# Designing a nanobody against DinB

The target was the damage-inducible protein DinB from Spirochaetota, possibly a single domain of it: MKLVLQRLAEYNDQAATAMLNIIAAAPADLASQDVGVYFKSIDGITEHMAWAIALWLQRYASFGSYACLAGQAIISADLQALRATIKGDRAKTIALLRETGALLSRFVAELPESEFERRVRYRSTNGQELERTLWHTIFQVLNHGTHHRGEISAILDQHGIANDFNSFVSYVS

The starting nanobody, numbered sequentially along its chain, was: QVQLQESGGGLVQPGGSLRLSCAASGSIFSDYNMGWYRQPPGKQREWVATINTRGRTFYADSVKGRFAISRDNAKNTVYLQMNDLKPEDTAVYYCNAGTKRERSWGQGTQVTVSS

The predicted pose of the binder on its target:
Amino acid sequence: MKLVLQRLAEYNDQAATAMLNIIAAAPADLASQDVGVYFKSIDGITEHMAWAIALWLQRYASFGSYACLAGQAIISADLQALRATIKGDRAKTIALLRETGALLSRFVAELPESEFERRVRYRSTNGQELERTLWHTIFQVLNHGTHHRGEISAILDQHGIANDFNSFVSYVS
Amino acid sequence: QVQLQESGGGLVQPGGSLRLSCAASGSIFSDYNMGWYRQPPGKQREWVATINTRGRTFYADSVKGRFAISRDNAKNTVYLQMNDLKPEDTAVYYCNAGTKRERSWGQGTQVTVSS
């Protein structure tokens, strides 16, 4: 279990980096255009991706004492204020997604094998108390990254912008 | 490798119109998403309009309602109809063709909107 999730976390971080390099080079007007998807634009999807990983990292820090998470500014940040800070700011959004992706990869790499099957409790964004198996939540956040990178790739395709960050085996070979 | 050649640029007065053309050769044109970009004097290249392989169009806010992108796959050509031109539309206009794997650019055509 750990090796599979560790490779997926490495892919998540590296694929997001490749995607963000393309986004950073894209014209601002193109990246902010509302294309009719739920999060509206490339920028909107990227903001959501960064915020979602930050949320999960705070949850993971609440589940136990993990050295890689201890003392990280993102663990103690006010998530509502963080969301406001990155909204409409591509450079801050890119920086946050890179920071959170790297930290998530470190967390998975340093997580002991015995922790993956542990039951964890957290509150949903709607205030519901939930209990889950830890590795299910790790897969969820990594799969969420893959989902949204797919959406961004499809938007880039509409504009003829070359992108090749969705090939898992290219990153783990 | 697709090759792109723009034409139709020139000098026009404010409120005037121009039609840009971009002829493609060397590949299957219908496989390419086509676009127009422009580089105003002293500024970075900016996106203007896109038309995908299925004919769906996208426009930058600054040109919406004034410019119309179209394609003729039988002639391997993409067009940009520019109406109600303004001095801020002055730029070198570049044709772009792309797929998931590759992007190609034309050499550009100058559009100058001036009294």

All structures and outcomes here were computed, not measured, so every statement about binding is a prediction.

## CDR3 and the target's Gly160 loop

The first step, N96Q in the binder's CDR3, came out ahead in the prediction. Asn96 had only grazed the target's His159 and Gly160, whereas Gln96 hydrogen-bonded to the backbone of both. Glutamine carries the same amide on a longer arm, and that extra reach probably made the difference. This design became the running best.

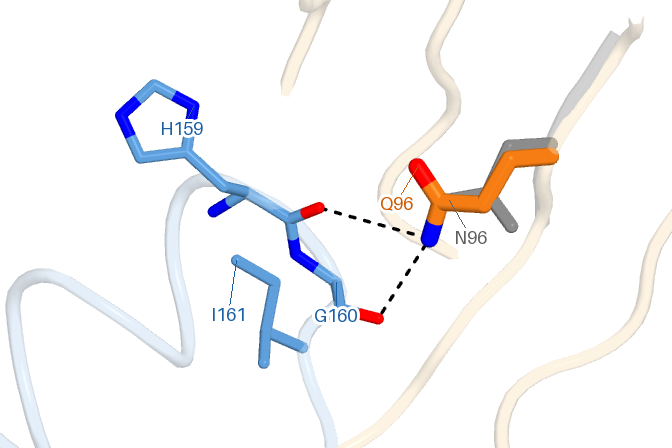
N96Q near the target's His159, Gly160 and Ile161, with the old side chain gray, the new one orange and target residues blue. The close-ups each come from a single predicted structure, whose polar contacts are dashed; the text goes by what most predictions agree on, which may be fewer bonds.

R101K, further along CDR3, left the prediction about level. Arginine and lysine both just brushed the target's Ala162, so one positive side chain stood in for another. Arg101 stayed.

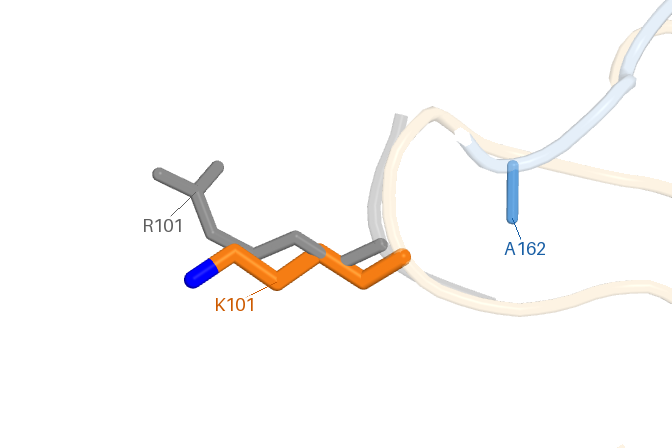
R101K beside the target's Ala162.

G98A was strongly disfavored by the calculation. The binder's Gly98 lay lightly against the target's Gly160, and with alanine there, no reliable binding arrangement emerged. Even a methyl group may crowd this spot, or the loop may need a backbone shape that only glycine adopts easily.

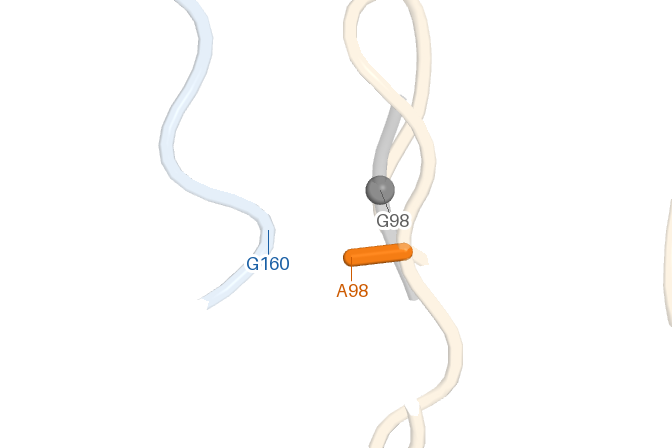
G98A beside the target's Gly160.

With G98H, the predicted effect was also strongly negative. A bulky ring replaced glycine's light touch on Gly160, and the complex could not be modelled with confidence, consistent with either explanation. Gly98 remained.

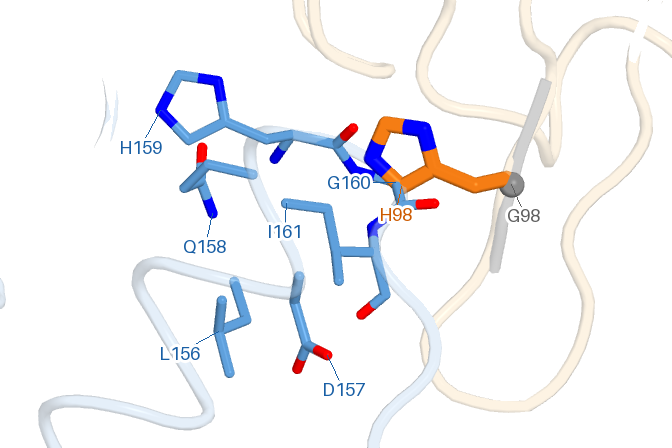
G98H laid onto the earlier design's pose, with target residues Leu156 through Ile161.

K100Q fell far behind in the prediction. The binder's Lys100 had formed a salt bridge with the target's Asp157 and hydrogen bonds with Ser153 and Asn163, while its backbone paired with that of Asn163. The glutamine variant had no dependable placement. Glutamine can hydrogen-bond but is shorter and neutral, suggesting that lysine's charge and reach mattered.

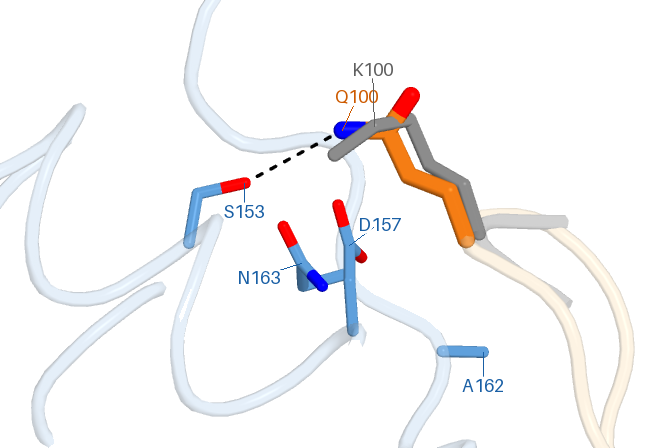
K100Q with the target's Ser153, Asp157, Ala162 and Asn163.

## CDR2 and CDR1 at the target's helix end

The calculation strongly disfavored T50N. Thr50, in the binder's CDR2, both hydrogen-bonded to the target's His159 and nestled against it. With asparagine, the binding geometry became uncertain. An amide is larger than a hydroxyl and points its polar atoms differently, which may not suit such close quarters.

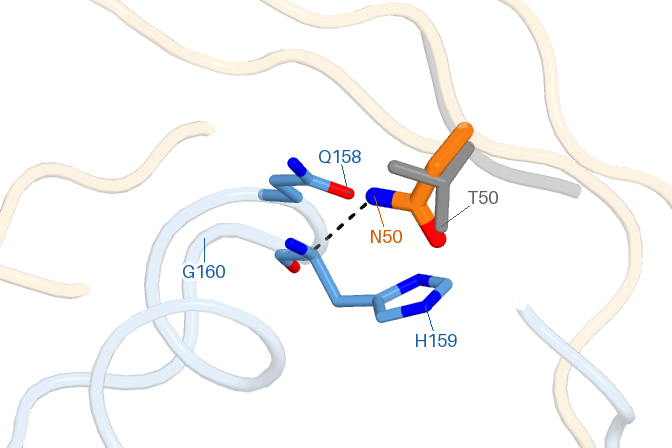
T50N near the target's Gln158, His159 and Gly160.

For N33A, in CDR1, the predicted effect was positive. Asn33 had hydrogen-bonded to the backbone of the target's Asp157 and rested against Gln158, while Ala33 only skimmed the stretch from Asp157 to Gly160. Meanwhile, the binder's Asn52 gained packing against Gln158. The smaller side chain may have let its neighbors settle closer, outweighing the lost bond. The running best now carried N96Q+N33A.

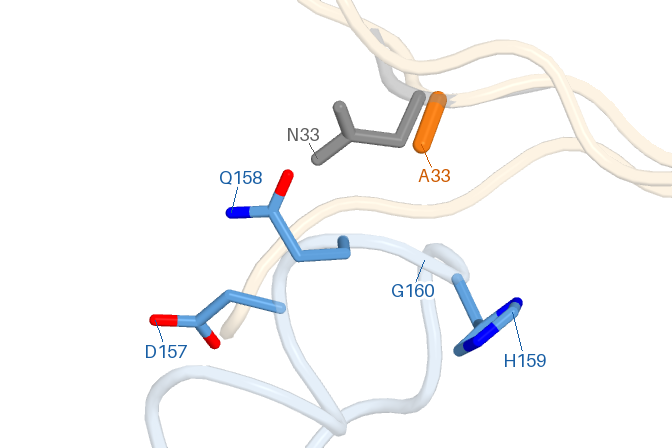
N33A with the target's Asp157, Gln158, His159 and Gly160.

## The CDR3 edge and the CDR2 flank

E102R made little difference to the calculation. The binder's Glu102 and its arginine replacement both had only glancing contact with the target's Gly160 and Ala162. Neither had a charged partner there, which may explain why reversing the charge was tolerated. Glu102 was retained.

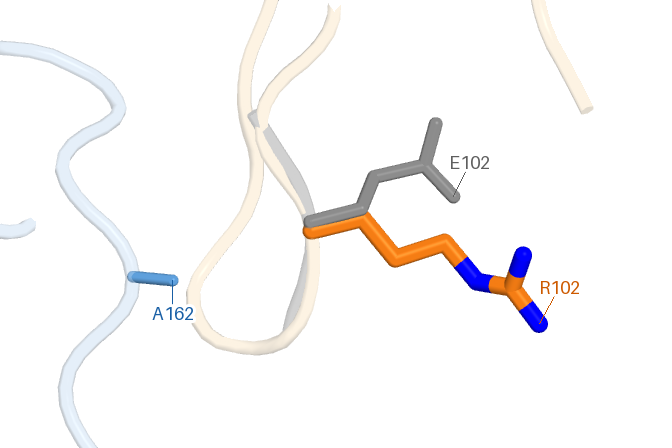
E102R beside the target's Ala162.

F58Q, in CDR2, came out far behind in the prediction. The ring of Phe58 had lain against the target's Val35, Gln158 and His159, but Gln58 kept only the His159 contact. The neighboring binder residue, Tyr59, also lost its backbone hydrogen bond to the target's Gln33. A flexible, polar side chain apparently could not replace the broad aromatic surface, and Phe58 stayed.

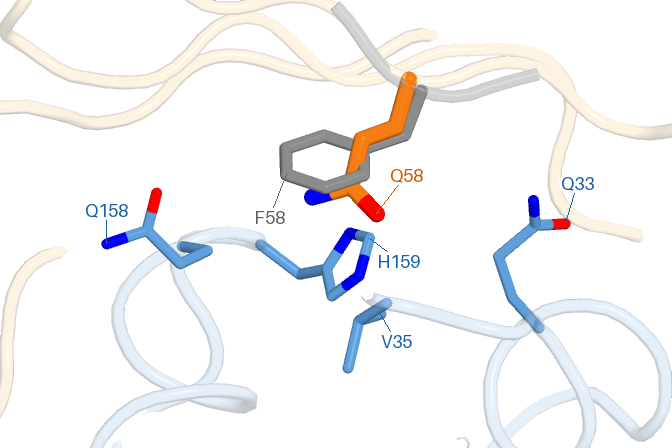
F58Q with the target's Gln33, Val35, Gln158 and His159.

## CDR3 along the target's Asp157 to Asn163 stretch

The predicted effect of K100L was strongly negative. In the running best, Lys100 retained its polar network with the target's Ser153, Asp157 and Asn163, and also pressed against Asn163. The leucine variant yielded no trustworthy complex. Since neither a neutral polar nor a hydrophobic replacement worked, the charged tip was probably central.

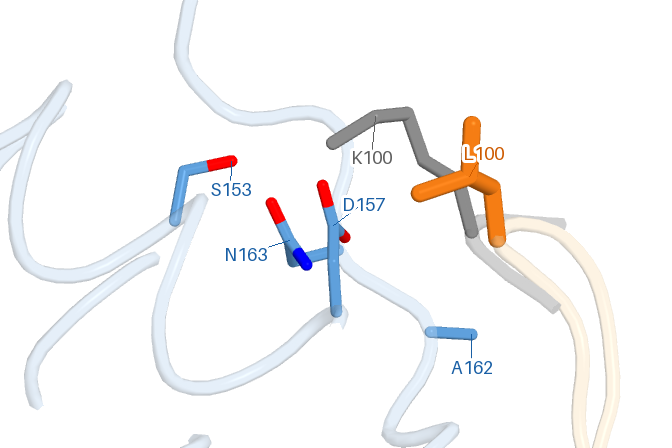
K100L with the target's Ser153, Asp157, Ala162 and Asn163.

R103V was disfavored by the calculation. The binder's Arg103 had leaned on the target's Ile161, while valine made only faint contact with Gly160, Ile161 and Ala162. The hydrogen bond from the binder's Asn52 to the target's Gln158 disappeared too. Arginine's long carbon chain can serve as a packing surface, and valine, though hydrophobic, was probably too short. Arg103 was kept.

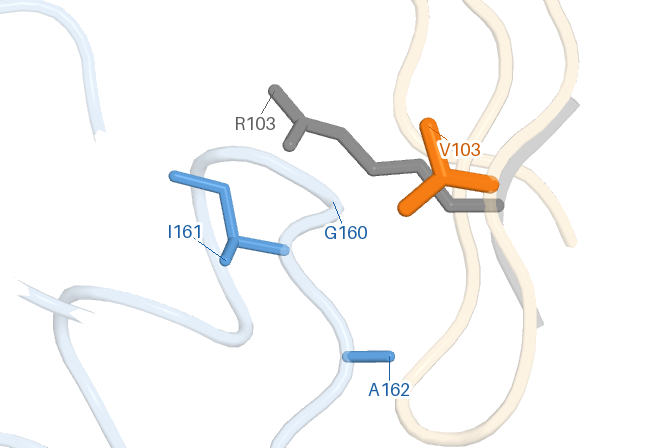
R103V near the target's Gly160, Ile161 and Ala162.

G98N landed far behind the running best in the prediction. Where glycine had sat just within reach of the target's Gly160, asparagine left the model without a convincing arrangement. Small, bulky and polar side chains had now all fared badly here, pointing to a need for glycine itself, whether for space or for loop shape.

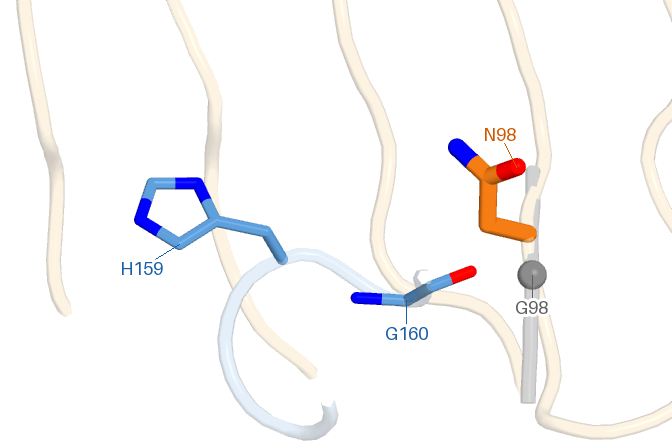
G98N beside the target's His159 and Gly160.

## CDR2 facing the target's His159, Gln33 and Val35

Y59F was essentially neutral in the prediction. The binder's residue 59 hydrogen-bonded to the target's Gln33 through its backbone both before and after, so that contact did not need tyrosine's hydroxyl. The running best kept Tyr59.

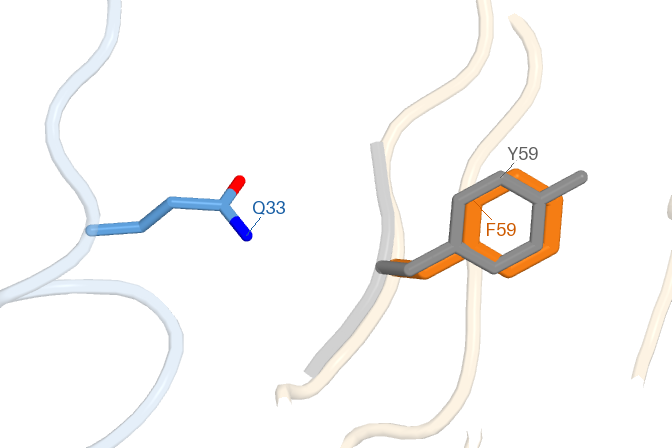
Y59F beside the target's Gln33.

T50G was heavily disfavored by the calculation. Removing the binder's Thr50 side chain took away both the hydrogen bond and the packing with the target's His159, and glycine held no lasting contact with the target. Simply making room here was evidently not enough.

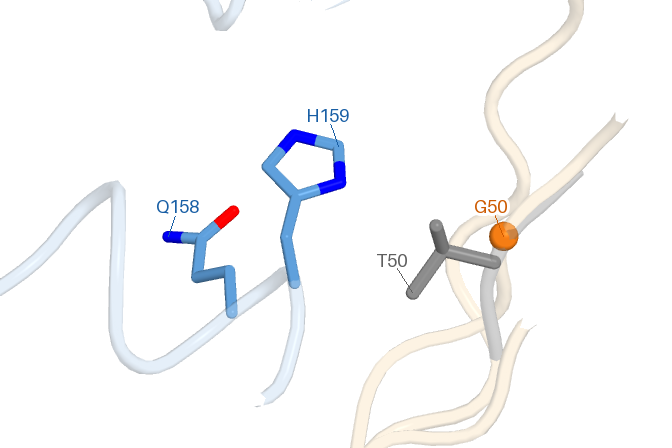
T50G near the target's Gln158 and His159.

T50S came out ahead in the prediction. Like threonine, Ser50 hydrogen-bonded to the target's His159 and sat snugly against it, so the contacts alone do not explain the gain. Shedding a methyl group may have eased the fit. Alongside the asparagine and glycine results, this suggested a preference for a compact hydroxyl side chain. Ser50 joined the running best.

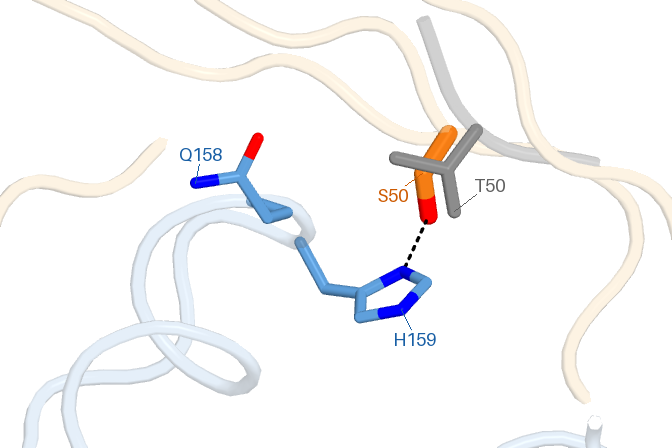
T50S near the target's Gln158 and His159.

R56I had no clear predicted effect. The binder's Arg56 had hydrogen-bonded to the backbone of the target's Val35, while isoleucine made no consistent contact. That bond apparently contributed little, perhaps because water can satisfy such groups equally well. Arg56 stayed.

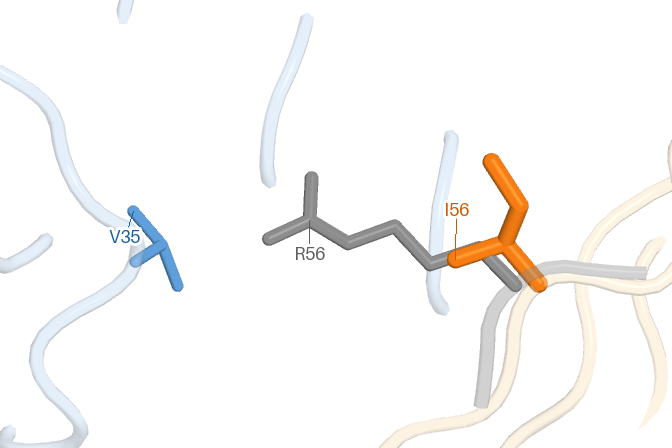
R56I beside the target's Val35.

## The whole interface

The best design overall combined N96Q+N33A+T50S. It came out far ahead of the starting nanobody in the prediction, with a confidently modelled interface.

Its sequence was: QVQLQESGGGLVQPGGSLRLSCAASGSIFSDYAMGWYRQPPGKQREWVASINTRGRTFYADSVKGRFAISRDNAKNTVYLQMNDLKPEDTAVYYCQAGTKRERSWGQGTQVTVSS

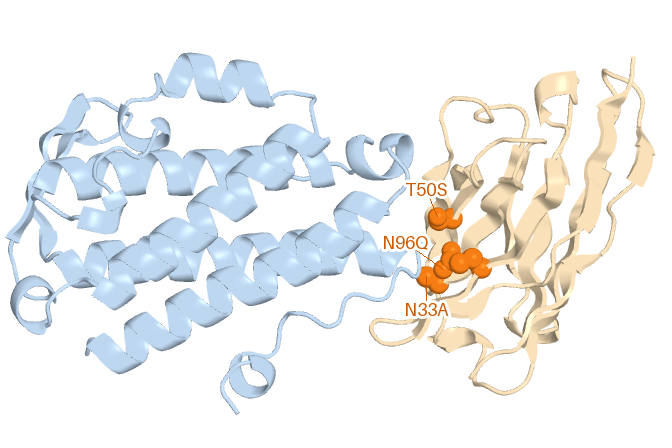
The final complex, with the target pale blue, the binder pale orange and side chains that differ from the start as orange spheres.

## What this target wants from a binder

The predictions favored a binder that gripped the target's helix end at Asp157 to His159 and the loop following it. In CDR3, that meant a long, positive Lys100 for Ser153, Asp157 and Asn163, and a Gln96 amide that could reach the backbone of His159 and Gly160. They also favored glycine at binder position 98 and a long side chain at 103 to lie against the target's Ile161.

Elsewhere on the binder, the calculation preferred a small hydroxyl at 50, best supplied by serine, an aromatic ring at 58, and alanine over asparagine at 33. In the final model, the binder's framework Trp47 covered the target's Pro27, Asp29, Leu30, Gln33 and His159, and Asn52 bonded to Gln158, though neither binder position was varied.

Binder positions 56, 59, 101 and 102 each tolerated the one substitution tried, although Arg101 formed a salt bridge with the target's Asp164 in the final model. The predictions argued against adding a side chain at 98, removing the charge at 100, losing the hydroxyl at 50, trading the ring at 58 for an amide, or shortening 103.